Researcher: The target is an Amphi-Trp domain-containing protein from Gammaproteobacteria, possibly just one domain of it, and the starting design is a 68-residue minibinder.

Target: MKRSKSSTFRHQSLQDSDSIATILSALQEGFAKGKLVLSDESGEIKLTPSGLLNVKLSADEEEHRHKLTLRISWQSPSQLPAKKGSLKVE

Starting binder: DEEEEELVITIEIDDDGNLAIRIPYRRGRDRRRQEYVYVAVSRFDSGELVAQILSEFKELVLAIARRR

Predicted complex (target, then binder):
Amino acid sequence: MKRSKSSTFRHQSLQDSDSIATILSALQEGFAKGKLVLSDESGEIKLTPSGLLNVKLSADEEEHRHKLTLRISWQSPSQLPAKKGSLKVE
Amino acid sequence: DEEEEELVITIEIDDDGNLAIRIPYRRGRDRRRQEYVYVAVSRFDSGELVAQILSEFKELVLAIARRR
Repeated sequence: MKRSKSSTFRHQSLQDSDSIATILSALQEGFAKGKLVLSDESGEIKLTPSGLLNVKLSADEEEHRHKLTLRISWQSPSQLPAKKGSLKVE
Repeated sequence: DEEEEELVITIEIDDDGNLAIRIPYRRGRDRRRQEYVYVAVSRFDSGELVAQILSEFKELVLAIARRR
């Protein structure tokens, strides 16, 4: 179910296992160093996770599908400009 | 005057082993975000701990994708 969007970045694609592992490893490195850049053809966003980070993990199984969700949130006064590009995680 | 930032990483794995990833990001306050049943909830004071969680999440995703 999609929520209404205002100022959001959203990426969705089909990937094979190697590509998923690469994306997740890049996200892992970004959180470890405290800087993430996400981009695709619709835009770019730079994130600097800081302070206390809330992490929520869920796993659902429905009709032979598995859905794994990792939600990470934090508080920041910063405003992040969007830029265009293909999806890259640095 | 702080804003909440939220990154969500969702991976869907079907019986054929197809994987889809969704990475929505939101900043700003949104009071209607009750969408999930959460399996685990934790708070961390460093990005390195979150990176460890991502490593475990990656291993779980791959383990499920291999079991079909």

What does the site look like?

Modeller: It offers exposed strand edges and a hydrophobic face. The binder's first strand pairs with the target around Leu68 to Trp74, its second along Phe9 to Gln15, and its third along Leu53 to Leu57. Its helix lies against target residues including Leu24, Leu27 and Phe31. All structures and outcomes here are computed, and none has been checked by experiment.

Researcher: What happens with glutamate 5 to tryptophan and arginine 29 to glutamine in the binder?

Modeller: The variant ranks lower than the start. First-strand Glu5 hydrogen-bonds to target Trp74 and Ser76, while second-strand Arg29 has no stable contact. Losing those bonds could matter, but the mutated binder cannot be placed reliably, so the cause stays open.

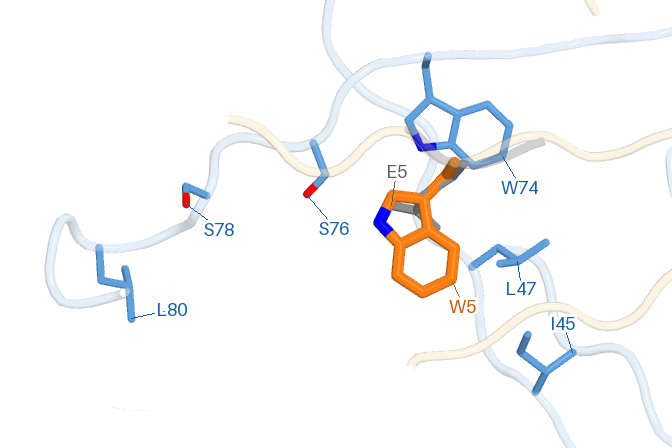
Glutamate 5 to tryptophan near target Trp74 and Ser76, with the old side chain gray, the new one orange and target residues blue. Only one of the repeated predictions is pictured each time, with dashes for its possible hydrogen bonds; a bond that most other predictions lack is treated as absent in the text.

Researcher: And tyrosine 38 to lysine?

Modeller: Computed binding is essentially unchanged. The loop tyrosine rests against target Lys56, whereas lysine only grazes target Leu57 and Ser58. The ring's contact seems dispensable, and the start remains the current lead.

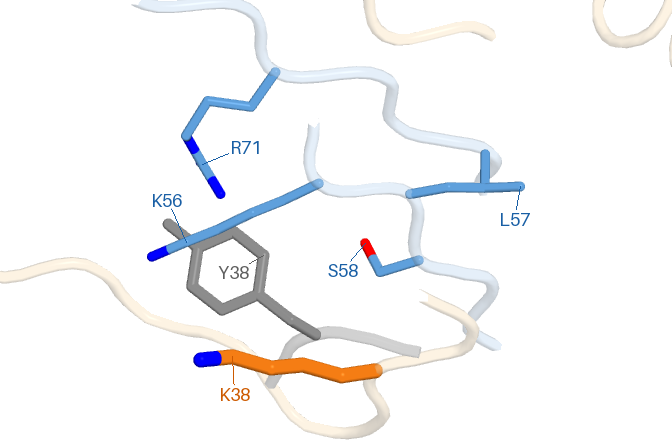
Tyrosine 38 to lysine beside target Lys56, Leu57 and Ser58.

Researcher: What about proline 24 to valine, in the second strand?

Modeller: It outperforms the start in silico and becomes the current lead. Proline hardly reaches target Phe9 and Arg10, while valine packs against Arg10. Valine also favors strands and restores the backbone NH that proline lacks. That may outweigh the loss of a hydrogen bond to target Thr69 and a salt bridge to target Arg71.

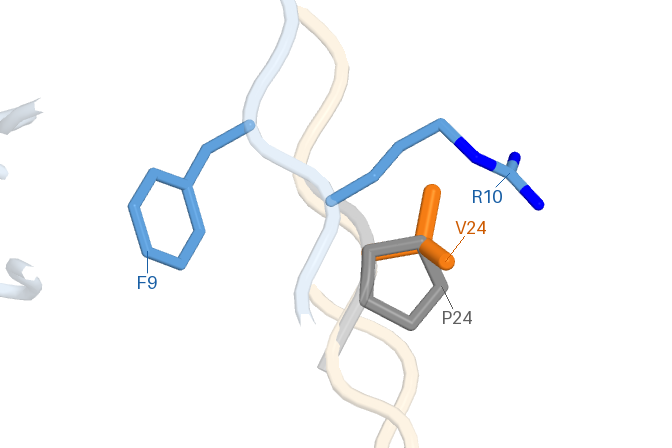
Proline 24 to valine beside target Phe9 and Arg10.

Researcher: How do isoleucine 11 to valine and valine 39 to leucine fare together?

Modeller: Computed binding goes up, and both carry forward. In the first strand, Val11 keeps the backbone bond to target Leu68 but gives up packing on target Ile20. In the third, the longer Leu39 adds packing on target Leu57 to existing contacts with Ser58 and Ala59. That extra hydrophobic contact may help, though neither mutation is isolated.

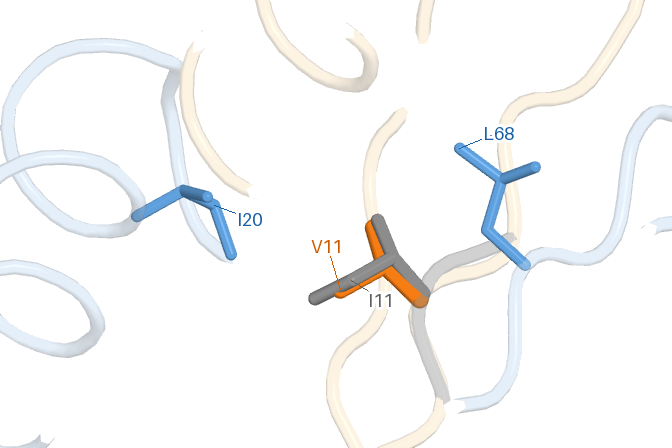
Isoleucine 11 to valine near target Ile20 and Leu68.

Researcher: What does tyrosine 25 to arginine do?

Modeller: This ranks far lower than the current lead. The second-strand tyrosine packs against target Thr8, Phe9, Ile45 and Leu47, and its backbone bonds to Phe9. Arginine keeps only the Ile45 contact, and nearby binder Arg27 loses its pairing with target Ser7. A flexible, charged chain probably fills this hydrophobic patch poorly.

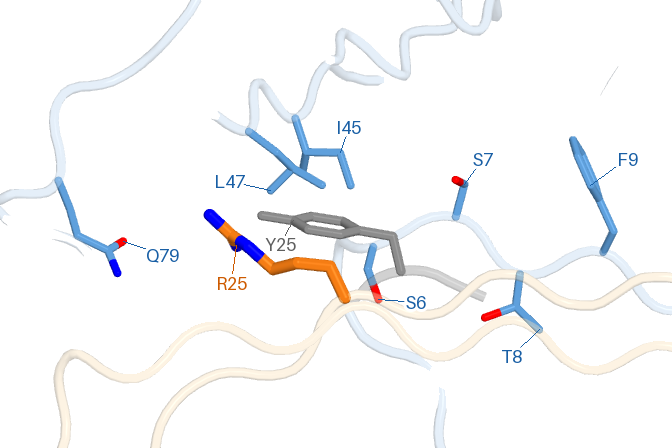
Tyrosine 25 to arginine among target Phe9, Ile45 and Leu47.

Researcher: Take glutamate 6 to arginine, leucine 7 to glutamine and phenylalanine 44 to arginine.

Modeller: Computed binding drops sharply. The binder adopts a different pose. First-strand Glu6 and Leu7 lie against target Arg71, Ser73, Phe31 and Trp74, but their replacements sit by target Leu14, Gln15, Ser17 and Ile20. In the third strand, Arg44 loses phenylalanine's pairing with target Leu53 and packing on Val55. Making hydrophobic anchors polar is a plausible cause, though the mutations cannot be separated here.

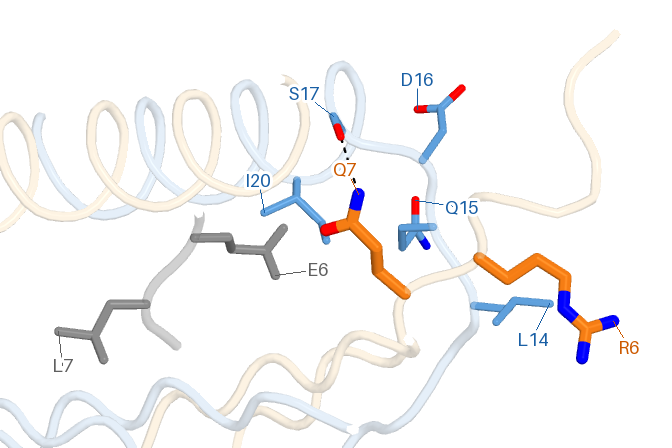
Leucine 7 to glutamine and glutamate 6 to arginine, with the old binder overlaid on the new pose near target Leu14, Gln15, Ser17 and Ile20.

Researcher: And arginine 22 to histidine with serine 42 to threonine?

Modeller: The ranking holds about level, so the current lead stays. Second-strand His22 packs on target Gln12, which arginine only brushes. Third-strand Thr42 makes the same backbone bond to target Val55 as serine. Binder Thr10 regains its hydrogen bond to target Thr69, with no evident benefit.

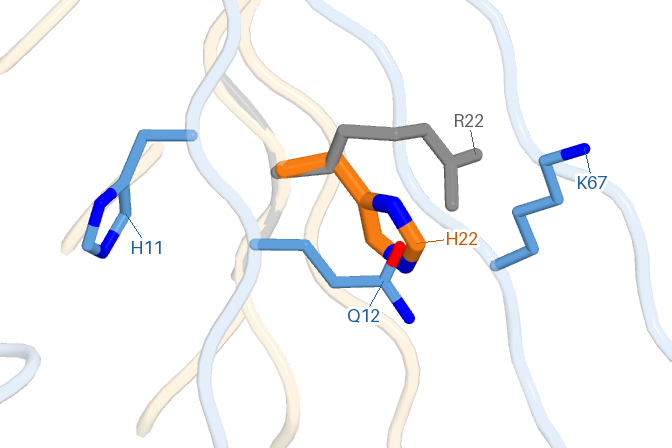
Arginine 22 to histidine near target His11 and Gln12.

Researcher: What comes of arginine 22 to glutamate, alanine 40 to tyrosine and arginine 68 to glutamine?

Modeller: The variant ranks higher and takes over as the current lead. Glu22 forms a salt bridge with target Arg10, and binder Arg26 no longer sits close to that like charge. Third-strand Tyr40 keeps its backbone bond to target Leu57 and adds packing there. At the binder's tail, Gln68 gives up a hydrogen bond to target His66. Better charge matching and added packing could both contribute.

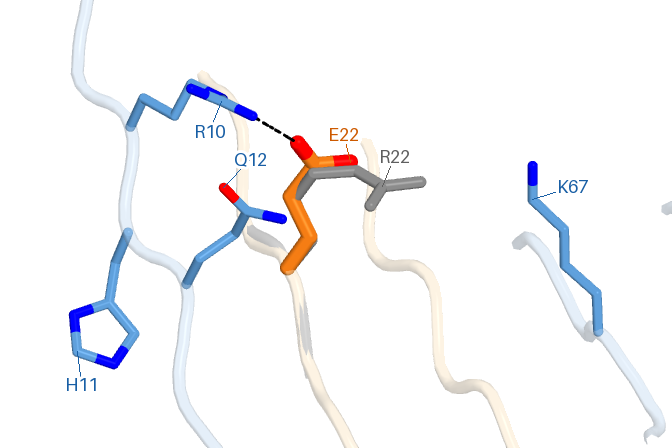
Arginine 22 to glutamate near target Arg10, His11 and Gln12.

Researcher: How about arginine 26 to histidine, serine 46 to tyrosine and alanine 51 to leucine?

Modeller: That set underperforms heavily in silico. Second-strand Arg26 and loop Ser46 have only faint contacts, but helical Ala51 fits against target Gln28 and Ala32. None of the replacements holds a stable contact, and binder Leu39 loses its pairing with target Leu57. Larger side chains may crowd the helix off its seat, although no single mutation can be blamed.

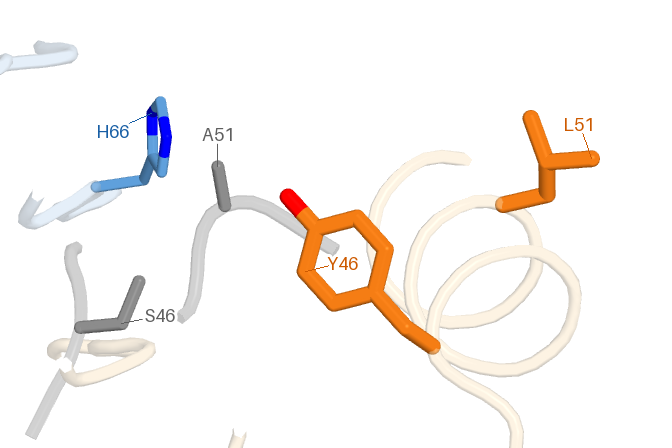
Alanine 51 to leucine and serine 46 to tyrosine, with the old binder overlaid on the new pose and target His66 drawn.

Researcher: What about leucine 7 to glutamate alone?

Modeller: Computed binding goes down steeply. Leucine packs on target Phe31 and Trp74 and pairs with Ile72. With glutamate the pose shifts: the residue pairs with target Gln15 and hydrogen-bonds to Ser17, putting the first strand on the edge that the second occupies in the current lead. Burying a charge against aromatic rings is costly, so leucine probably helps hold this strand in place.

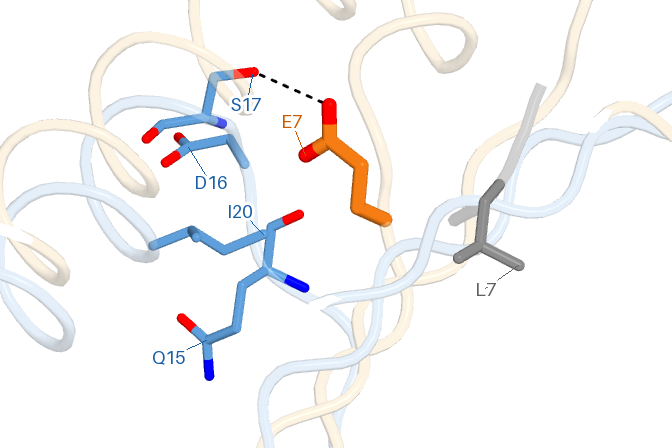
Leucine 7 to glutamate, with the old binder overlaid on the new pose near target Gln15, Ser17 and Ile20.

Researcher: And glutamate 4 to methionine, leucine 7 to serine and tyrosine 38 to glutamate?

Modeller: This combination ranks below the current lead. Near the start of the chain, Met4 loses glutamate's hydrogen bond to target Ser73, while loop Glu38 gains a salt bridge to target Lys56. Ser7 leaves the aromatic patch and pairs with target Gln15 in a shifted pose. Glutamine, glutamate and serine at binder position 7 all accompany this move, which suggests a need for hydrophobic bulk there.

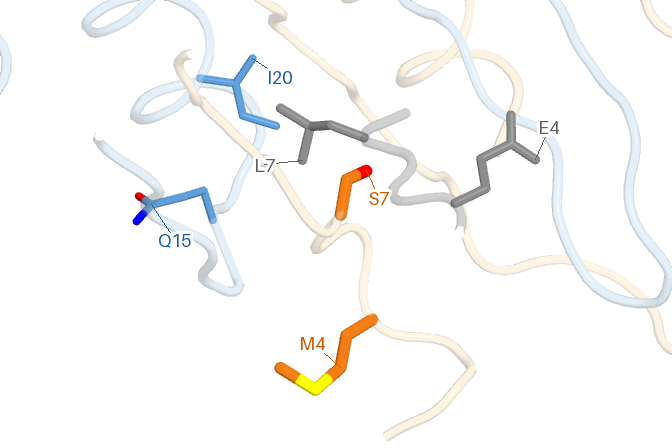
Leucine 7 to serine and glutamate 4 to methionine, with the old binder overlaid on the new pose near target Gln15 and Ile20.

Researcher: What happens with glutamate 22 to arginine, leucine 39 to valine and tyrosine 40 to alanine?

Modeller: Restoring those starting residues makes computed binding go down. Arg22 cannot form the salt bridge to target Arg10. Val39 and Ala40 lose stable contact with the target, including backbone pairing with Leu57. This supports the current lead's residues as a group, without showing which matters most.

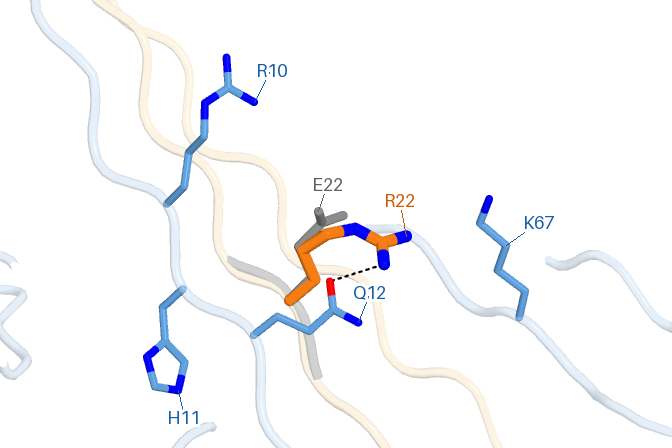
Glutamate 22 to arginine near target Arg10, His11 and Gln12.

Researcher: How do glutamate 5 to aspartate, serine 42 to alanine and glycine 47 to proline compare?

Modeller: They outperform the current lead in silico, and all three carry forward. Asp5 still pairs with target Trp74 and hydrogen-bonds to Ser76, and Ala42 keeps the backbone bond to target Val55. At the start of the helix, glycine makes little contact, whereas Pro47 packs against target Phe31, Gly34, Pro49 and Leu53. Proline suits a helix's first turn and may fill a gap, though its own share is unknown. Binder Tyr25 also gains contact with target Trp74.

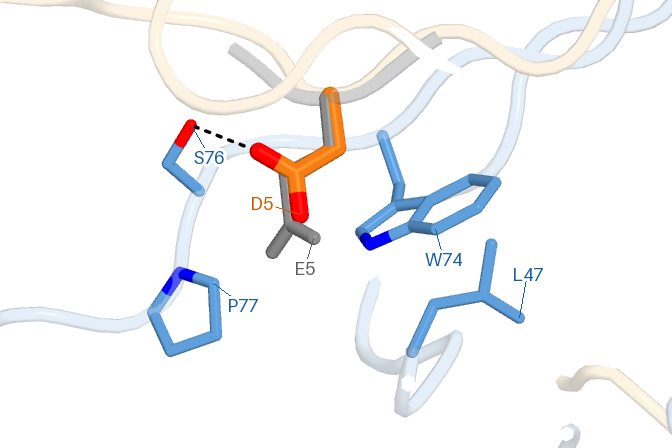
Glutamate 5 to aspartate near target Trp74 and Ser76.

Researcher: What does tyrosine 25 to methionine give?

Modeller: A large fall in computed binding. Methionine keeps the pairing with target Phe9 and the packing on Ile45 and Leu47, and even reaches target Leu36 and Leu38. However, both it and binder Leu7 lose contact with target Trp74. Hydrophobicity alone appears insufficient, and the ring's rigid, flat shape may be what fits.

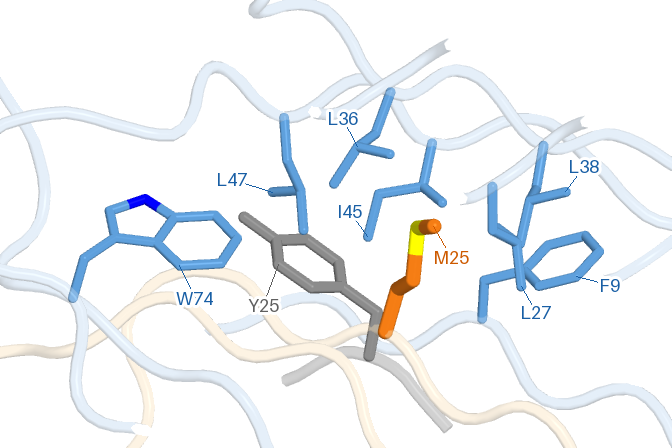
Tyrosine 25 to methionine among target Leu36, Leu38, Ile45, Leu47 and Trp74.

Researcher: And tyrosine 25 to arginine with valine 37 to proline?

Modeller: The pair underperforms in silico. Arg25 here pairs with target Phe9, packs on Ile45 and Leu47 and hydrogen-bonds to the Ser7 backbone, but misses Trp74. Binder Asp5 also loses its hold on target Ser76. Loop position 37 only skims target Ser58 with either residue. The result again fits a preference for a ring at binder position 25, though proline's effect is not isolated.

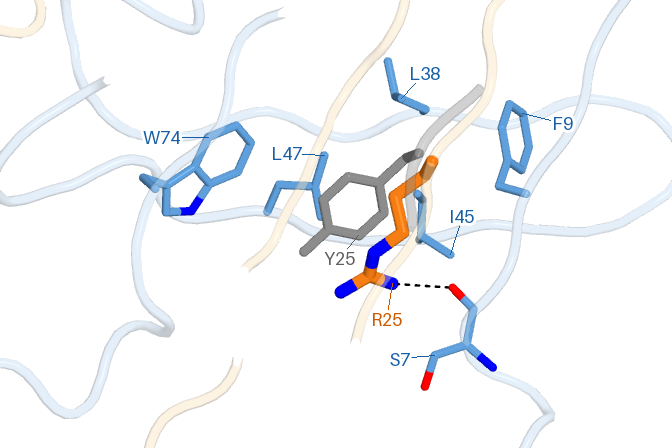
Tyrosine 25 to arginine among target Ser7, Phe9, Ile45, Leu47 and Trp74.

Researcher: What about isoleucine 9 to lysine, valine 41 to methionine and glutamate 48 to isoleucine?

Modeller: The variant ranks much lower. First-strand Ile9 packs on target Leu27 and pairs with Leu70, whereas Lys9 pairs with target Ser13 in a shifted pose. Third-strand Met41 keeps valine's contact with target Lys56, and helical Ile48 loses glutamate's contact with target Ala32. The shift resembles those seen with polar residues at binder position 7, making the lysine a likely but unproven cause.

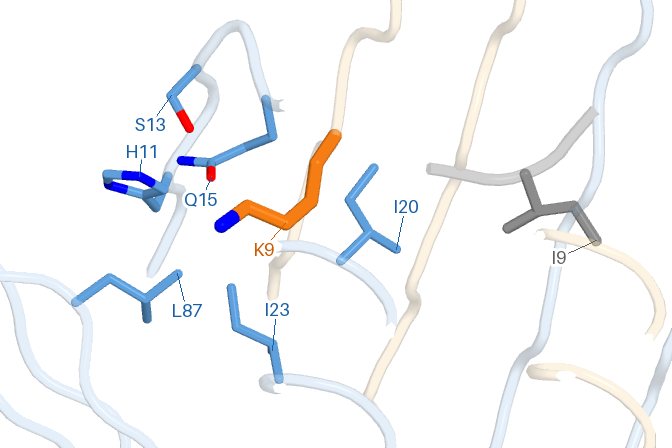
Isoleucine 9 to lysine, with the old binder overlaid on the new pose near target Ser13, Gln15, Ile20 and Ile23.

Researcher: And glutamate 6 to asparagine?

Modeller: Computed binding stays about the same, and the current lead stands. This first-strand glutamate rests on target Ser73, while asparagine only grazes Ile72 and Ser73, so its charge seems unnecessary. Binder Tyr25 trades target Trp74 for Thr8 and Phe9, suggesting that the Trp74 contact alone does not explain tyrosine's value.

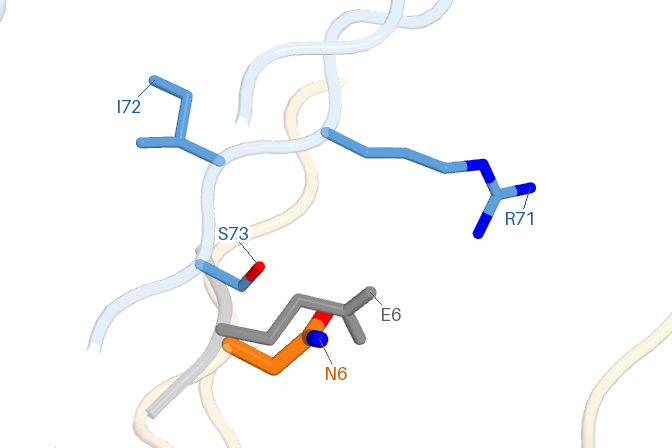
Glutamate 6 to asparagine beside target Arg71, Ile72 and Ser73.

Researcher: Which design is best overall?

Modeller: The current lead, which ranks far higher than the start and has a confidently predicted interface. It carries Asp5, Val11, Glu22, Val24, Leu39, Tyr40, Ala42, Pro47 and Gln68.

Final binder: DEEEDELVITVEIDDDGNLAIEIVYRRGRDRRRQEYVYLYVARFDSPELVAQILSEFKELVLAIARRQ

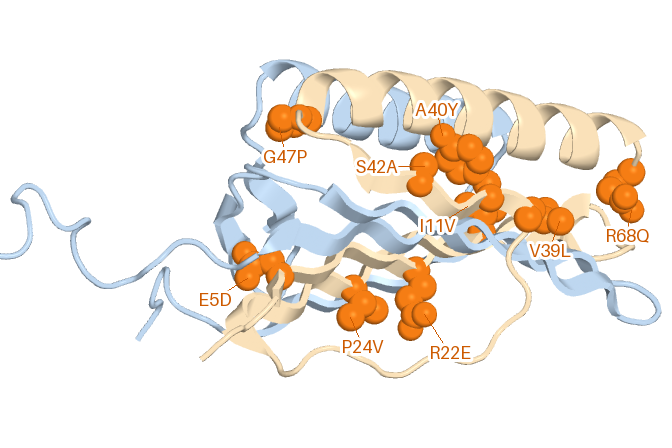
The whole final complex, with the target pale blue, the binder pale orange and side chains that differ from the start as orange spheres.

Researcher: So what does this target want from a binder?

Modeller: The predictions favor three strands paired with the target's edges and held by hydrophobic side chains. Binder Leu7 covers target Phe31 and Trp74, Ile9 meets target Leu27, and Tyr25 sets a ring against target Ile45 and Leu47. Binder Phe44 and helical Val50, Leu54 and Phe57 extend the hydrophobic contact, though none is varied alone.

Valine is favored over proline at binder position 24. With less certainty, because they come in combinations, the predictions also favor an acid at 22 facing target Arg10, larger hydrophobic residues at 39 and 40 against target Leu57, and proline at 47. Binder positions 6 and 38 tolerate some change. They disfavor polar residues at binder position 7, arginine or methionine at 25 and, more tentatively, a charge at 9 or extra bulk at 46 and 51.